# Reading side-chain substitutions in a minibinder for human spermatogenesis-associated protein 4

The target, this protein's calponin-homology domain: SRLSRSVLRWLQGLDLSFFPRNINRDFSNGFLIAEIFCIYYPWELELSSFENGTSLKVKLDNWAQLEKFLARKKFKLPKELIHGTIHCKAGVPEILIEEVYTLLTHR

The starting binder, 76 residues long: SPQEELEEELIDEMVNRGSDQYAILDDLASPADVERFLALQEKFLEAVDDKEPFADIVALFEETDDHFQAVMRRLQ

Predicted starting complex, target first:
């Protein structure tokens, strides 16, 4: 995986419940992305509604909740990035994470 | 244990190789070949996530890799 040093430092600084070891594998279910958004918007998104599970049904449910949140905030995250992340397509989760980083840090 | 740590490293490498293969096929192969790859890859990833025995995980990856290699041979 090839996240920029800035993004890696940012992720480390968030003190997530676990640190991703395999970008393709660990971002697929949306739970870490949900956790990141909950840190920035603790009154608008409830992490307890997300499951850190591995089935496709869990992944689709987590991302559906995230998409509703993103729409409410008018954040643009292309569905192609979400689809590729769910299905572990190389390079796609990195792009998605970079987009989230830019959104939340205004870079 | 050292053996469990090695197996996890090998699993991570297989996951990443499969992810690379998906990106390649999505660019180059027919929709039918991509769809079959994704079905095989999904079974492999499910076995990884369910922590099935290492030998079973390897066998499922080899099935996805065999399909990938067959598709790539047809494209060359």
């Amino acid at each position: 995986s090839r996240l920029s040093r800035s993004v890696l430092r940012w992720l480390q600084g968030l003190d997530l419940s676990f640190f991703p070891r395999n970008i393709n594998r660990d971002f697929s279910n949306g739970f870490l992305i949900a956790e990141i958004f909950c840190i920035y918007y603790p009154w608008e998104l409830e992490l307890s509604s997300f499951e850190n599970g591995t089935s496709l049904k869990v992944k689709l449910d987590n991302w559906a909740q995230l998409e509703k949140f993103l729409a409410r905030k008018k954040f643009k995250l292309p569905k192609e990035l979400i689809h590729g992340t769910i299905h572990c397509k190389a390079g796609v989760p990195e792009i998605l994470i970079e987009e989230v980083y830019t959104l939340l840090t205004h870079r | 244990s050292p053996q469990e740590e090695l197996e996890e490293e090998l699993i991570d490498e297989m996951v990443n190789r499969g992810s690379d293969q998906y990106a390649i096929l999505d660019d180059l192969a027919s929709p039918a070949d991509v769809e079959r790859f994704l079905a095989l890859q999904e079974k492999f990833l499910e076995a990884v996530d369910d922590k099935e025995p290492f030998a079973d995980i390897v066998a499922l990856f080899e099935e996805t890799d065999d399909h990938f290699q067959a598709v790539m041979r047809r494209l060359q």

The target site combines positive charges (Arg21, Arg25, Lys59, Lys89), hydrogen-bonding groups (Asn22, Asn24, Thr54) and packing surfaces (Leu56, His87, Cys88, Ala90). The binder meets it with two helices.

All structures and binding outcomes here are computational predictions, and none has been measured. Each design modifies the best one so far, called the working design, and is compared with it. Substitutions always refer to the binder.

## p.Asp49Tyr

Q: Binder Asp49, on helix 2, forms a salt bridge with target Arg25 and rests against Thr54. Does p.Asp49Tyr reduce binding?

A: Yes, predicted binding drops sharply. The variant cannot be placed reliably on the target, perhaps because the bulky ring does not fit here.

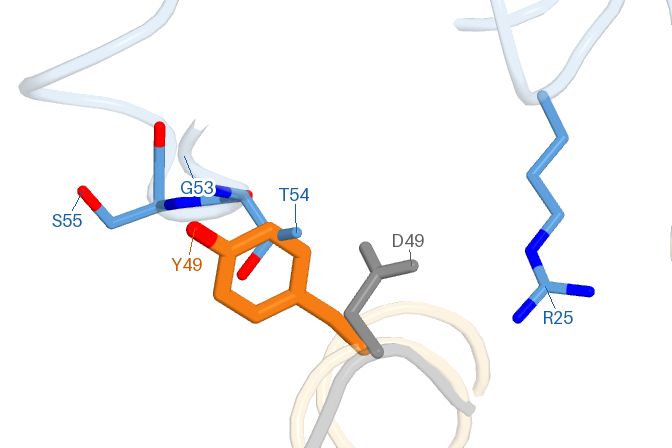
p.Asp49Tyr on the earlier pose near target Arg25 and Thr54, with the old side chain gray, the new orange and target residues blue. In every panel, a dashed line is a polar contact in that particular model; the discussion ignores those that don't recur across predictions.

## p.Asp12Tyr + p.Ser19Asp

Q: On helix 1, binder Asp12 bonds with target Asn22 and Arg25. Binder Ser19 nestles against target Asn24 and Ala90, hydrogen-bonding to the Cys88 and Ala90 backbone. Could p.Asp12Tyr + p.Ser19Asp boost binding?

A: No, predicted binding is far weaker. The binder shifts, with Tyr12 against target Arg21 and Asp19 paired with target Arg25. Either substitution could be responsible.

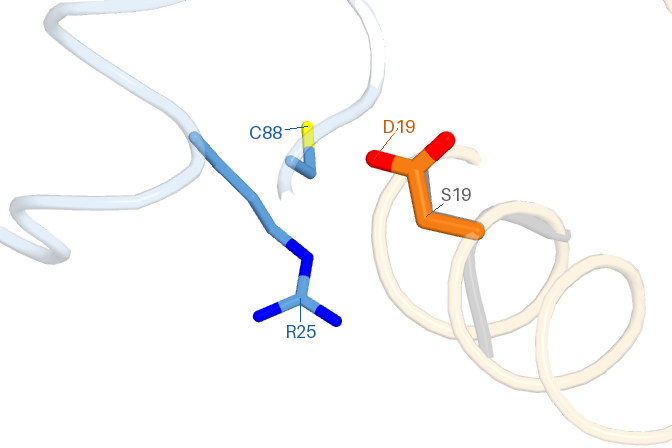
p.Ser19Asp near target Arg25 and Cys88, with the old binder laid onto the new pose.

## p.Glu42Ile

Q: Binder Glu42, on helix 2, grazes target Leu56. How does p.Glu42Ile bind compared with the working design?

A: Much more weakly, in the model. No dependable pose emerges, so a branched, nonpolar side chain may be a poor fit here.

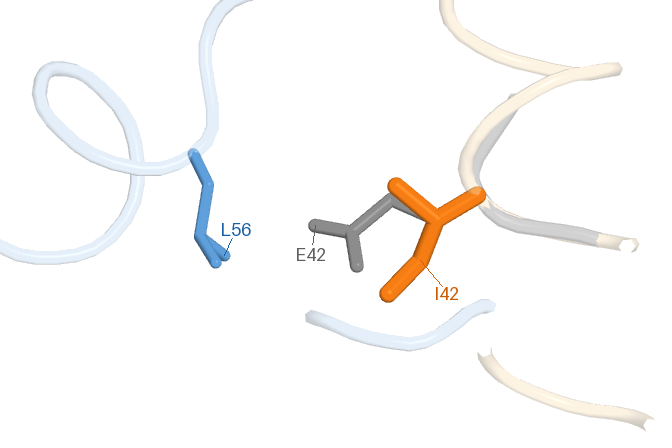
p.Glu42Ile on the earlier pose, beside target Leu56.

## p.Gly18Leu + p.Asp20Glu

Q: On helix 1, binder Gly18 has no lasting target contact, and Asp20 just brushes target Ala90. Is p.Gly18Leu + p.Asp20Glu neutral?

A: No, it is predicted to help, and this becomes the working design. Glu20 packs against target Ala90 and binder Leu38 gains contact with target His87, while Leu18 finds no steady partner. Glutamate's reach may help, or leucine may steady the helix; the pair cannot separate these effects.

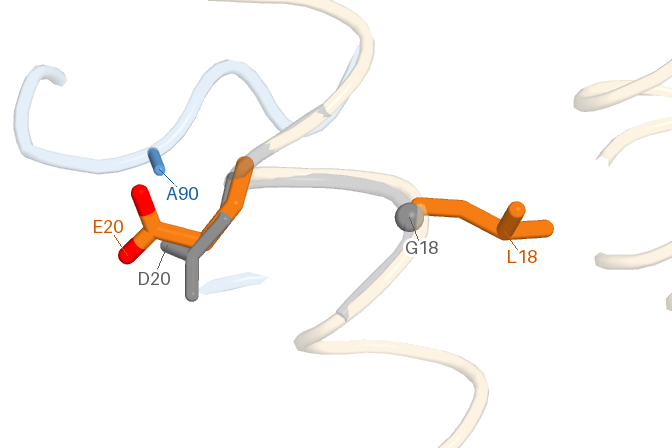
p.Gly18Leu + p.Asp20Glu with target Ala90.

## p.Val15Ile + p.Glu42Ser

Q: Binder Val15, on helix 1, skims target Asn22, Asn24 and Arg25, while binder Glu42 now rests on target Leu56. Does p.Val15Ile + p.Glu42Ser tighten or loosen the complex?

A: Neither; modelled binding is about level. Ile15 presses against target Arg25, while Ser42 loses steady contact. The gain and loss may cancel.

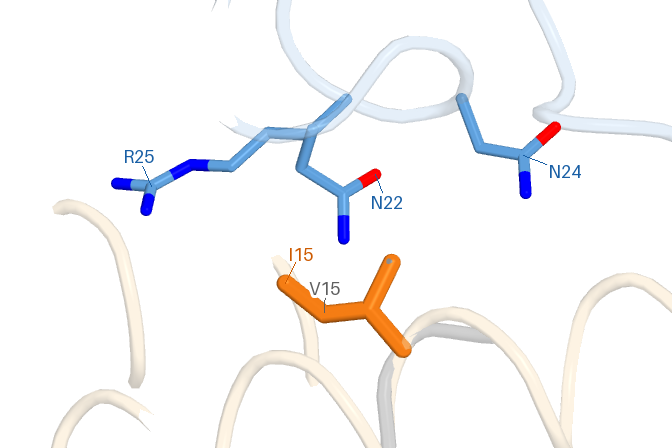
p.Val15Ile beside target Asn22, Asn24 and Arg25.

## p.Asp50Glu

Q: Binder Asp50, on helix 2, hardly reaches target Thr54. Is the binder improved by p.Asp50Glu?

A: It appears not; predicted binding barely moves. Glu50 makes no lasting contact, suggesting a peripheral position.

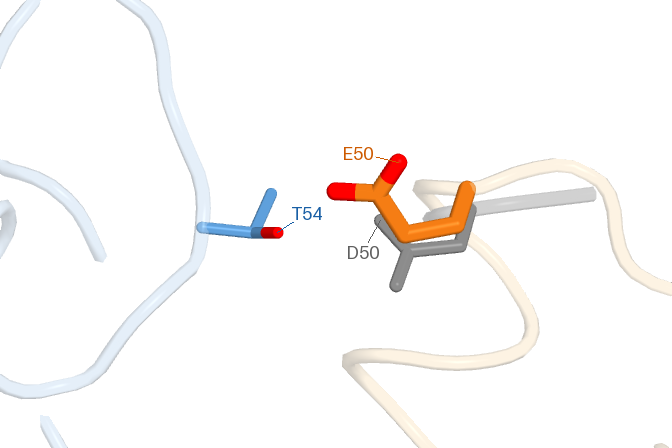
p.Asp50Glu near target Thr54.

## p.Tyr22Glu

Q: Binder Tyr22, on helix 1, lies against target His87 and Lys89. Does p.Tyr22Glu reduce binding?

A: Yes, the predicted loss is large, and the pose becomes uncertain. The ring probably supplies a broad packing surface that glutamate cannot replace, even with a lysine nearby.

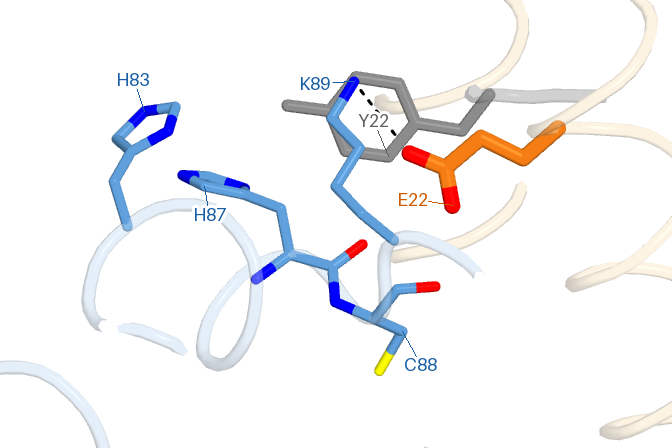
p.Tyr22Glu with target His83, His87, Cys88 and Lys89.

## p.Asp12Gln

Q: In the working design, binder Asp12 forms a salt bridge with target Arg21 and a hydrogen bond with Asn22. Could p.Asp12Gln strengthen binding?

A: No, it is expected to weaken it. Gln12 touches target Asn22 but keeps neither bond, suggesting that negative charge matters here.

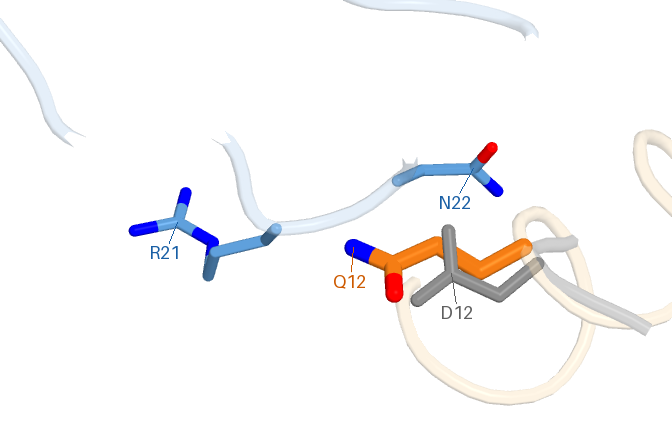
p.Asp12Gln beside target Arg21 and Asn22.

## p.Val48Ala

Q: Binder Val48, on helix 2, lightly touches target Arg25. How does p.Val48Ala compare with the working design?

A: It is predicted to bind more tightly and is carried forward. Ala48 still only grazes Arg25, but binder Glu5 and Glu42 gain salt bridges to target Arg21 and Lys59, respectively, and binder Asp12 packs against target Asn22. The smaller side chain may let the helices settle better.

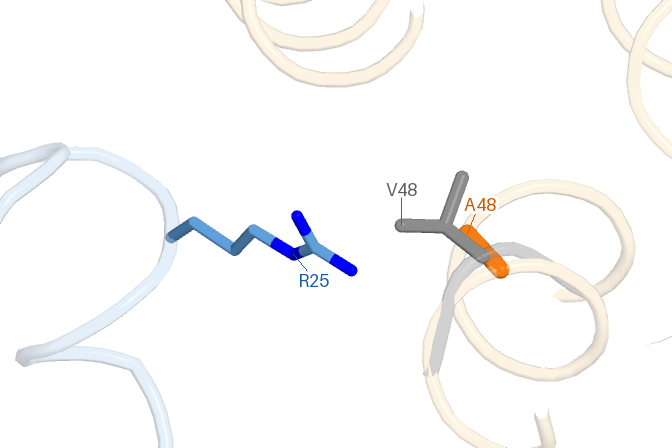
p.Val48Ala near target Arg25.

## p.Glu42Gln

Q: Binder Glu42 now touches target Leu56 and pairs with Lys59. Is p.Glu42Gln neutral for binding?

A: No, the computed effect is beneficial, and it joins the working design. Gln42 keeps the Leu56 contact and hydrogen-bonds to target Lys59 and the Thr54 backbone. An amide can both donate and accept hydrogen bonds, which likely suits this spot. Binder Ser19 also gains a hydrogen bond to target Asn24, while target Thr54 gains packing from binder Glu46 and a hydrogen bond from Asp49.

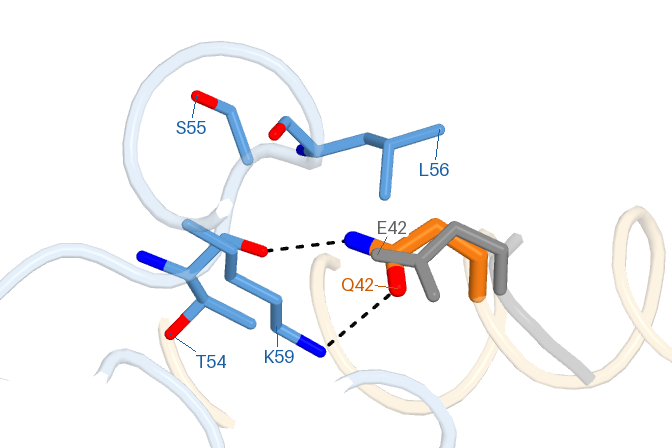
p.Glu42Gln with target Thr54, Ser55, Leu56 and Lys59.

## p.Ser19Gly

Q: Binder Ser19 hydrogen-bonds with target Asn24, Cys88 and Ala90. Does p.Ser19Gly tighten or loosen the complex?

A: Neither, in the model. Gly19 keeps only the backbone bond to Ala90, which needs no side chain. New contacts may compensate: binder Leu45 meets target Cys88, and binder Glu46 bonds to the target's Leu56 backbone.

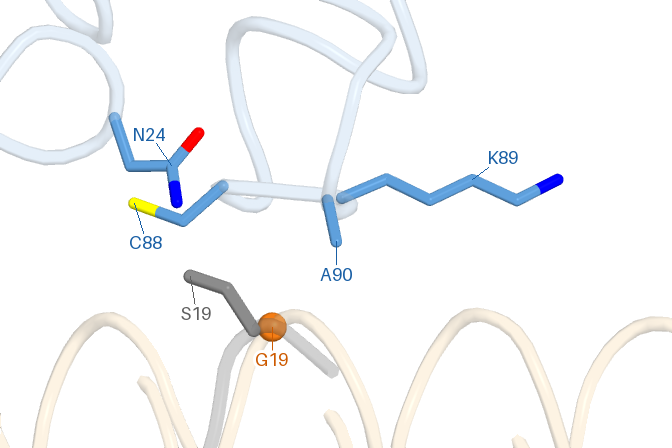
p.Ser19Gly with target Asn24, Cys88, Lys89 and Ala90.

## p.Asp49Gly

Q: Binder Asp49 bonds with target Arg25 and Thr54. Does p.Asp49Gly improve the binder?

A: Apparently not; predicted binding stays about the same. Gly49 merely skims both partners, and binder Glu46 trades packing against target Thr54 for a bond to the Leu56 backbone. The earlier tyrosine therefore probably suffers more from bulk than from a lost salt bridge.

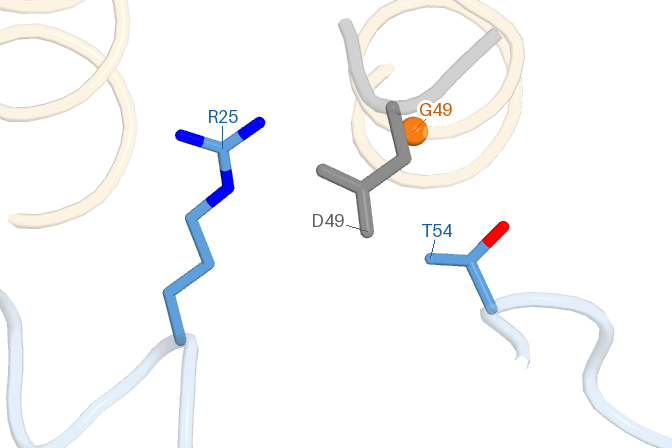
p.Asp49Gly beside target Arg25 and Thr54.

## p.Glu20Val

Q: Binder Glu20 rests against target Ala90. Does p.Glu20Val reduce binding?

A: Yes, by a wide predicted margin. Val20 only brushes target Arg21, and binder Ser19 loses its bond to target Asn24. Short, branched valine may lack the reach for Ala90, and it generally suits helices less well.

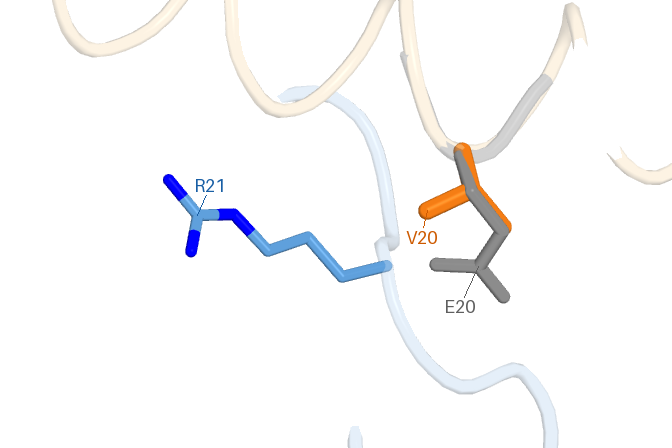
p.Glu20Val near target Arg21, with the old binder laid onto the new pose.

## p.Gln42Ser + p.Leu45Gln

Q: Binder Gln42 engages target Thr54, Leu56 and Lys59, while its helix 2 neighbor Leu45 grazes target Thr54, Lys59 and Cys88. Is p.Gln42Ser + p.Leu45Gln neutral?

A: No, it is predicted to be detrimental. Gln45 bonds to target Lys59, but Ser42 has no steady partner, and the contacts that binder Ser19, Glu46 and Asp49 gained alongside Gln42 disappear. Serine may be too short to sustain that network, though Gln45 could share the blame.

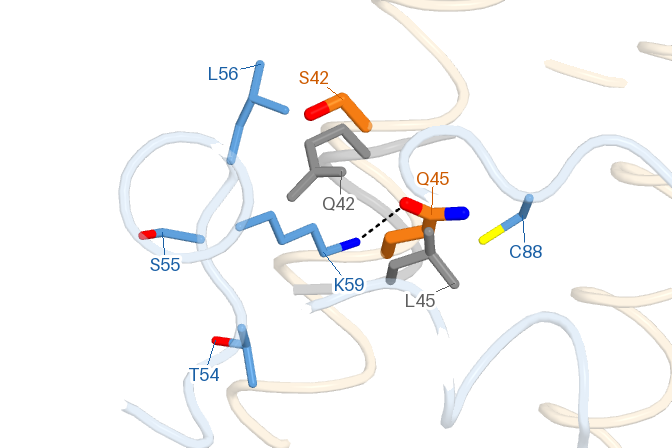
p.Gln42Ser + p.Leu45Gln with target Thr54, Leu56, Lys59 and Cys88.

## p.Glu8Asp

Q: Binder Glu8, on helix 1, forms a salt bridge with target Arg25. Does p.Glu8Asp tighten or loosen the complex?

A: Neither; computed binding holds. Asp8 just reaches target Arg21, and binder Ser19 loses its bond to target Asn24. The bridge may be dispensable because other binder acids also serve Arg25.

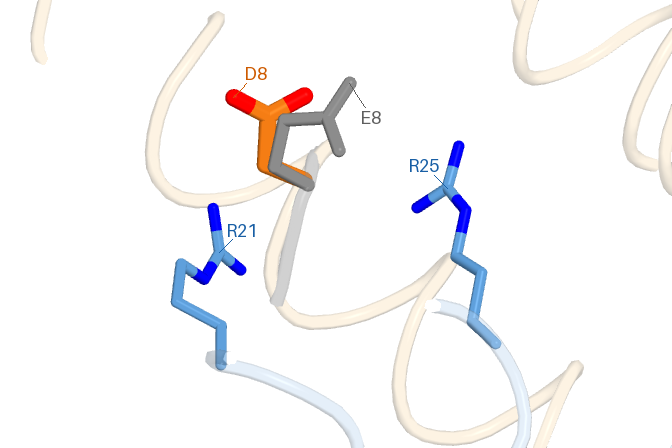
p.Glu8Asp near target Arg21 and Arg25.

## p.Ala23Gly

Q: Binder Ala23, on helix 1, sits against target Lys89. Is p.Ala23Gly an improvement?

A: It appears not; the prediction is essentially unchanged. Gly23 makes only glancing contact with Lys89, so the methyl group seems to contribute little.

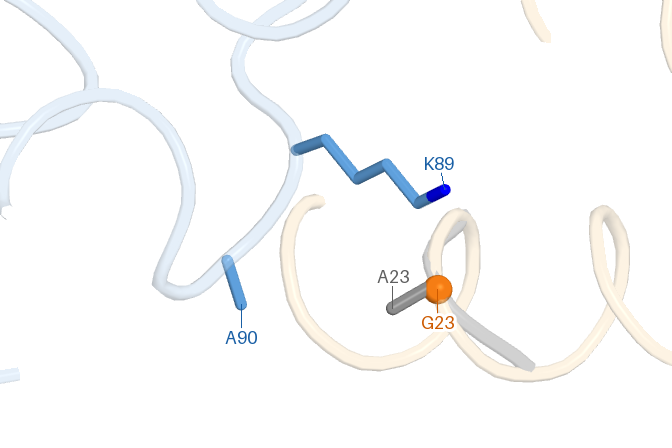
p.Ala23Gly beside target Lys89 and Ala90.

## p.Asp12Asn + p.Glu20Phe

Q: Binder Asp12 now bridges target Arg21 and Arg25 and bonds to Asn22, while binder Glu20 contacts target Ala90. Does p.Asp12Asn + p.Glu20Phe reduce binding?

A: Yes, predicted binding falls steeply, leaving no reliable pose. Lost charge at position 12 and added bulk at position 20 are both plausible causes.

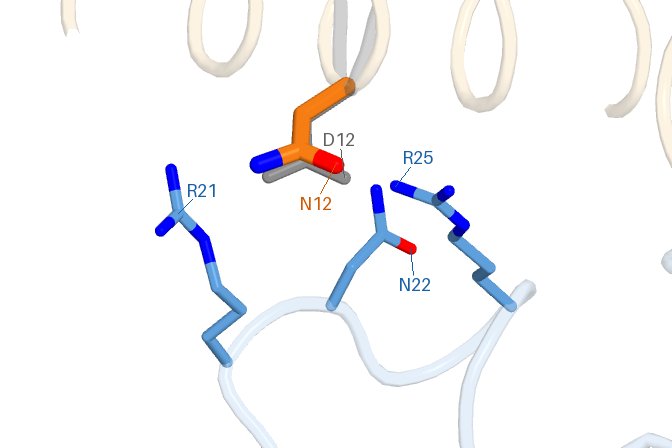
p.Asp12Asn on the earlier pose, near target Arg21, Asn22 and Arg25.

## What this target wants

The best design carries p.Gly18Leu + p.Asp20Glu + p.Glu42Gln + p.Val48Ala. It has a confidently modelled interface and is predicted to bind far better than the start.

Its sequence: SPQEELEEELIDEMVNRLSEQYAILDDLASPADVERFLALQQKFLEAADDKEPFADIVALFEETDDHFQAVMRRLQ

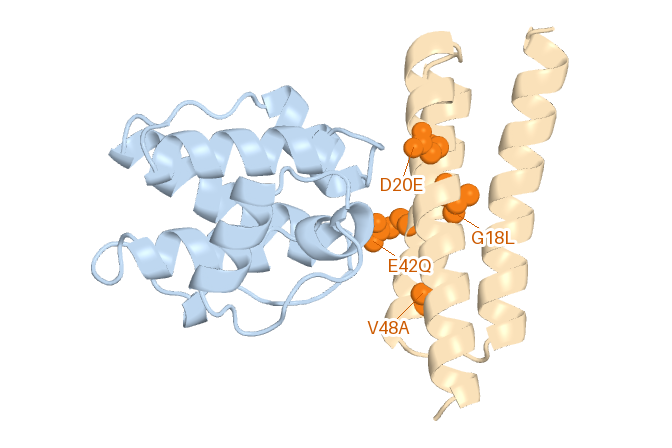
The final complex, with the target pale blue, the binder pale orange and substituted side chains as orange spheres.

On binder helix 1, the predictions favor a negative Asp12 between the target's arginines, Glu20 reaching target Ala90, and an aromatic Tyr22 against target His87 and Lys89. Binder Asn16 and Asp26 also make polar contacts, though neither is varied. On helix 2, they favor an amide at position 42, linking target Thr54 and Lys59, and a small residue at 48.

Binder positions 8, 19, 23 and 49 each tolerate a smaller residue in the model, so a visible contact is not always a necessary one. The changes to avoid are neutralizing position 12, swapping the ring at 22 for an acid, placing branched nonpolar side chains at 20 or 42, and putting a bulky ring at 49.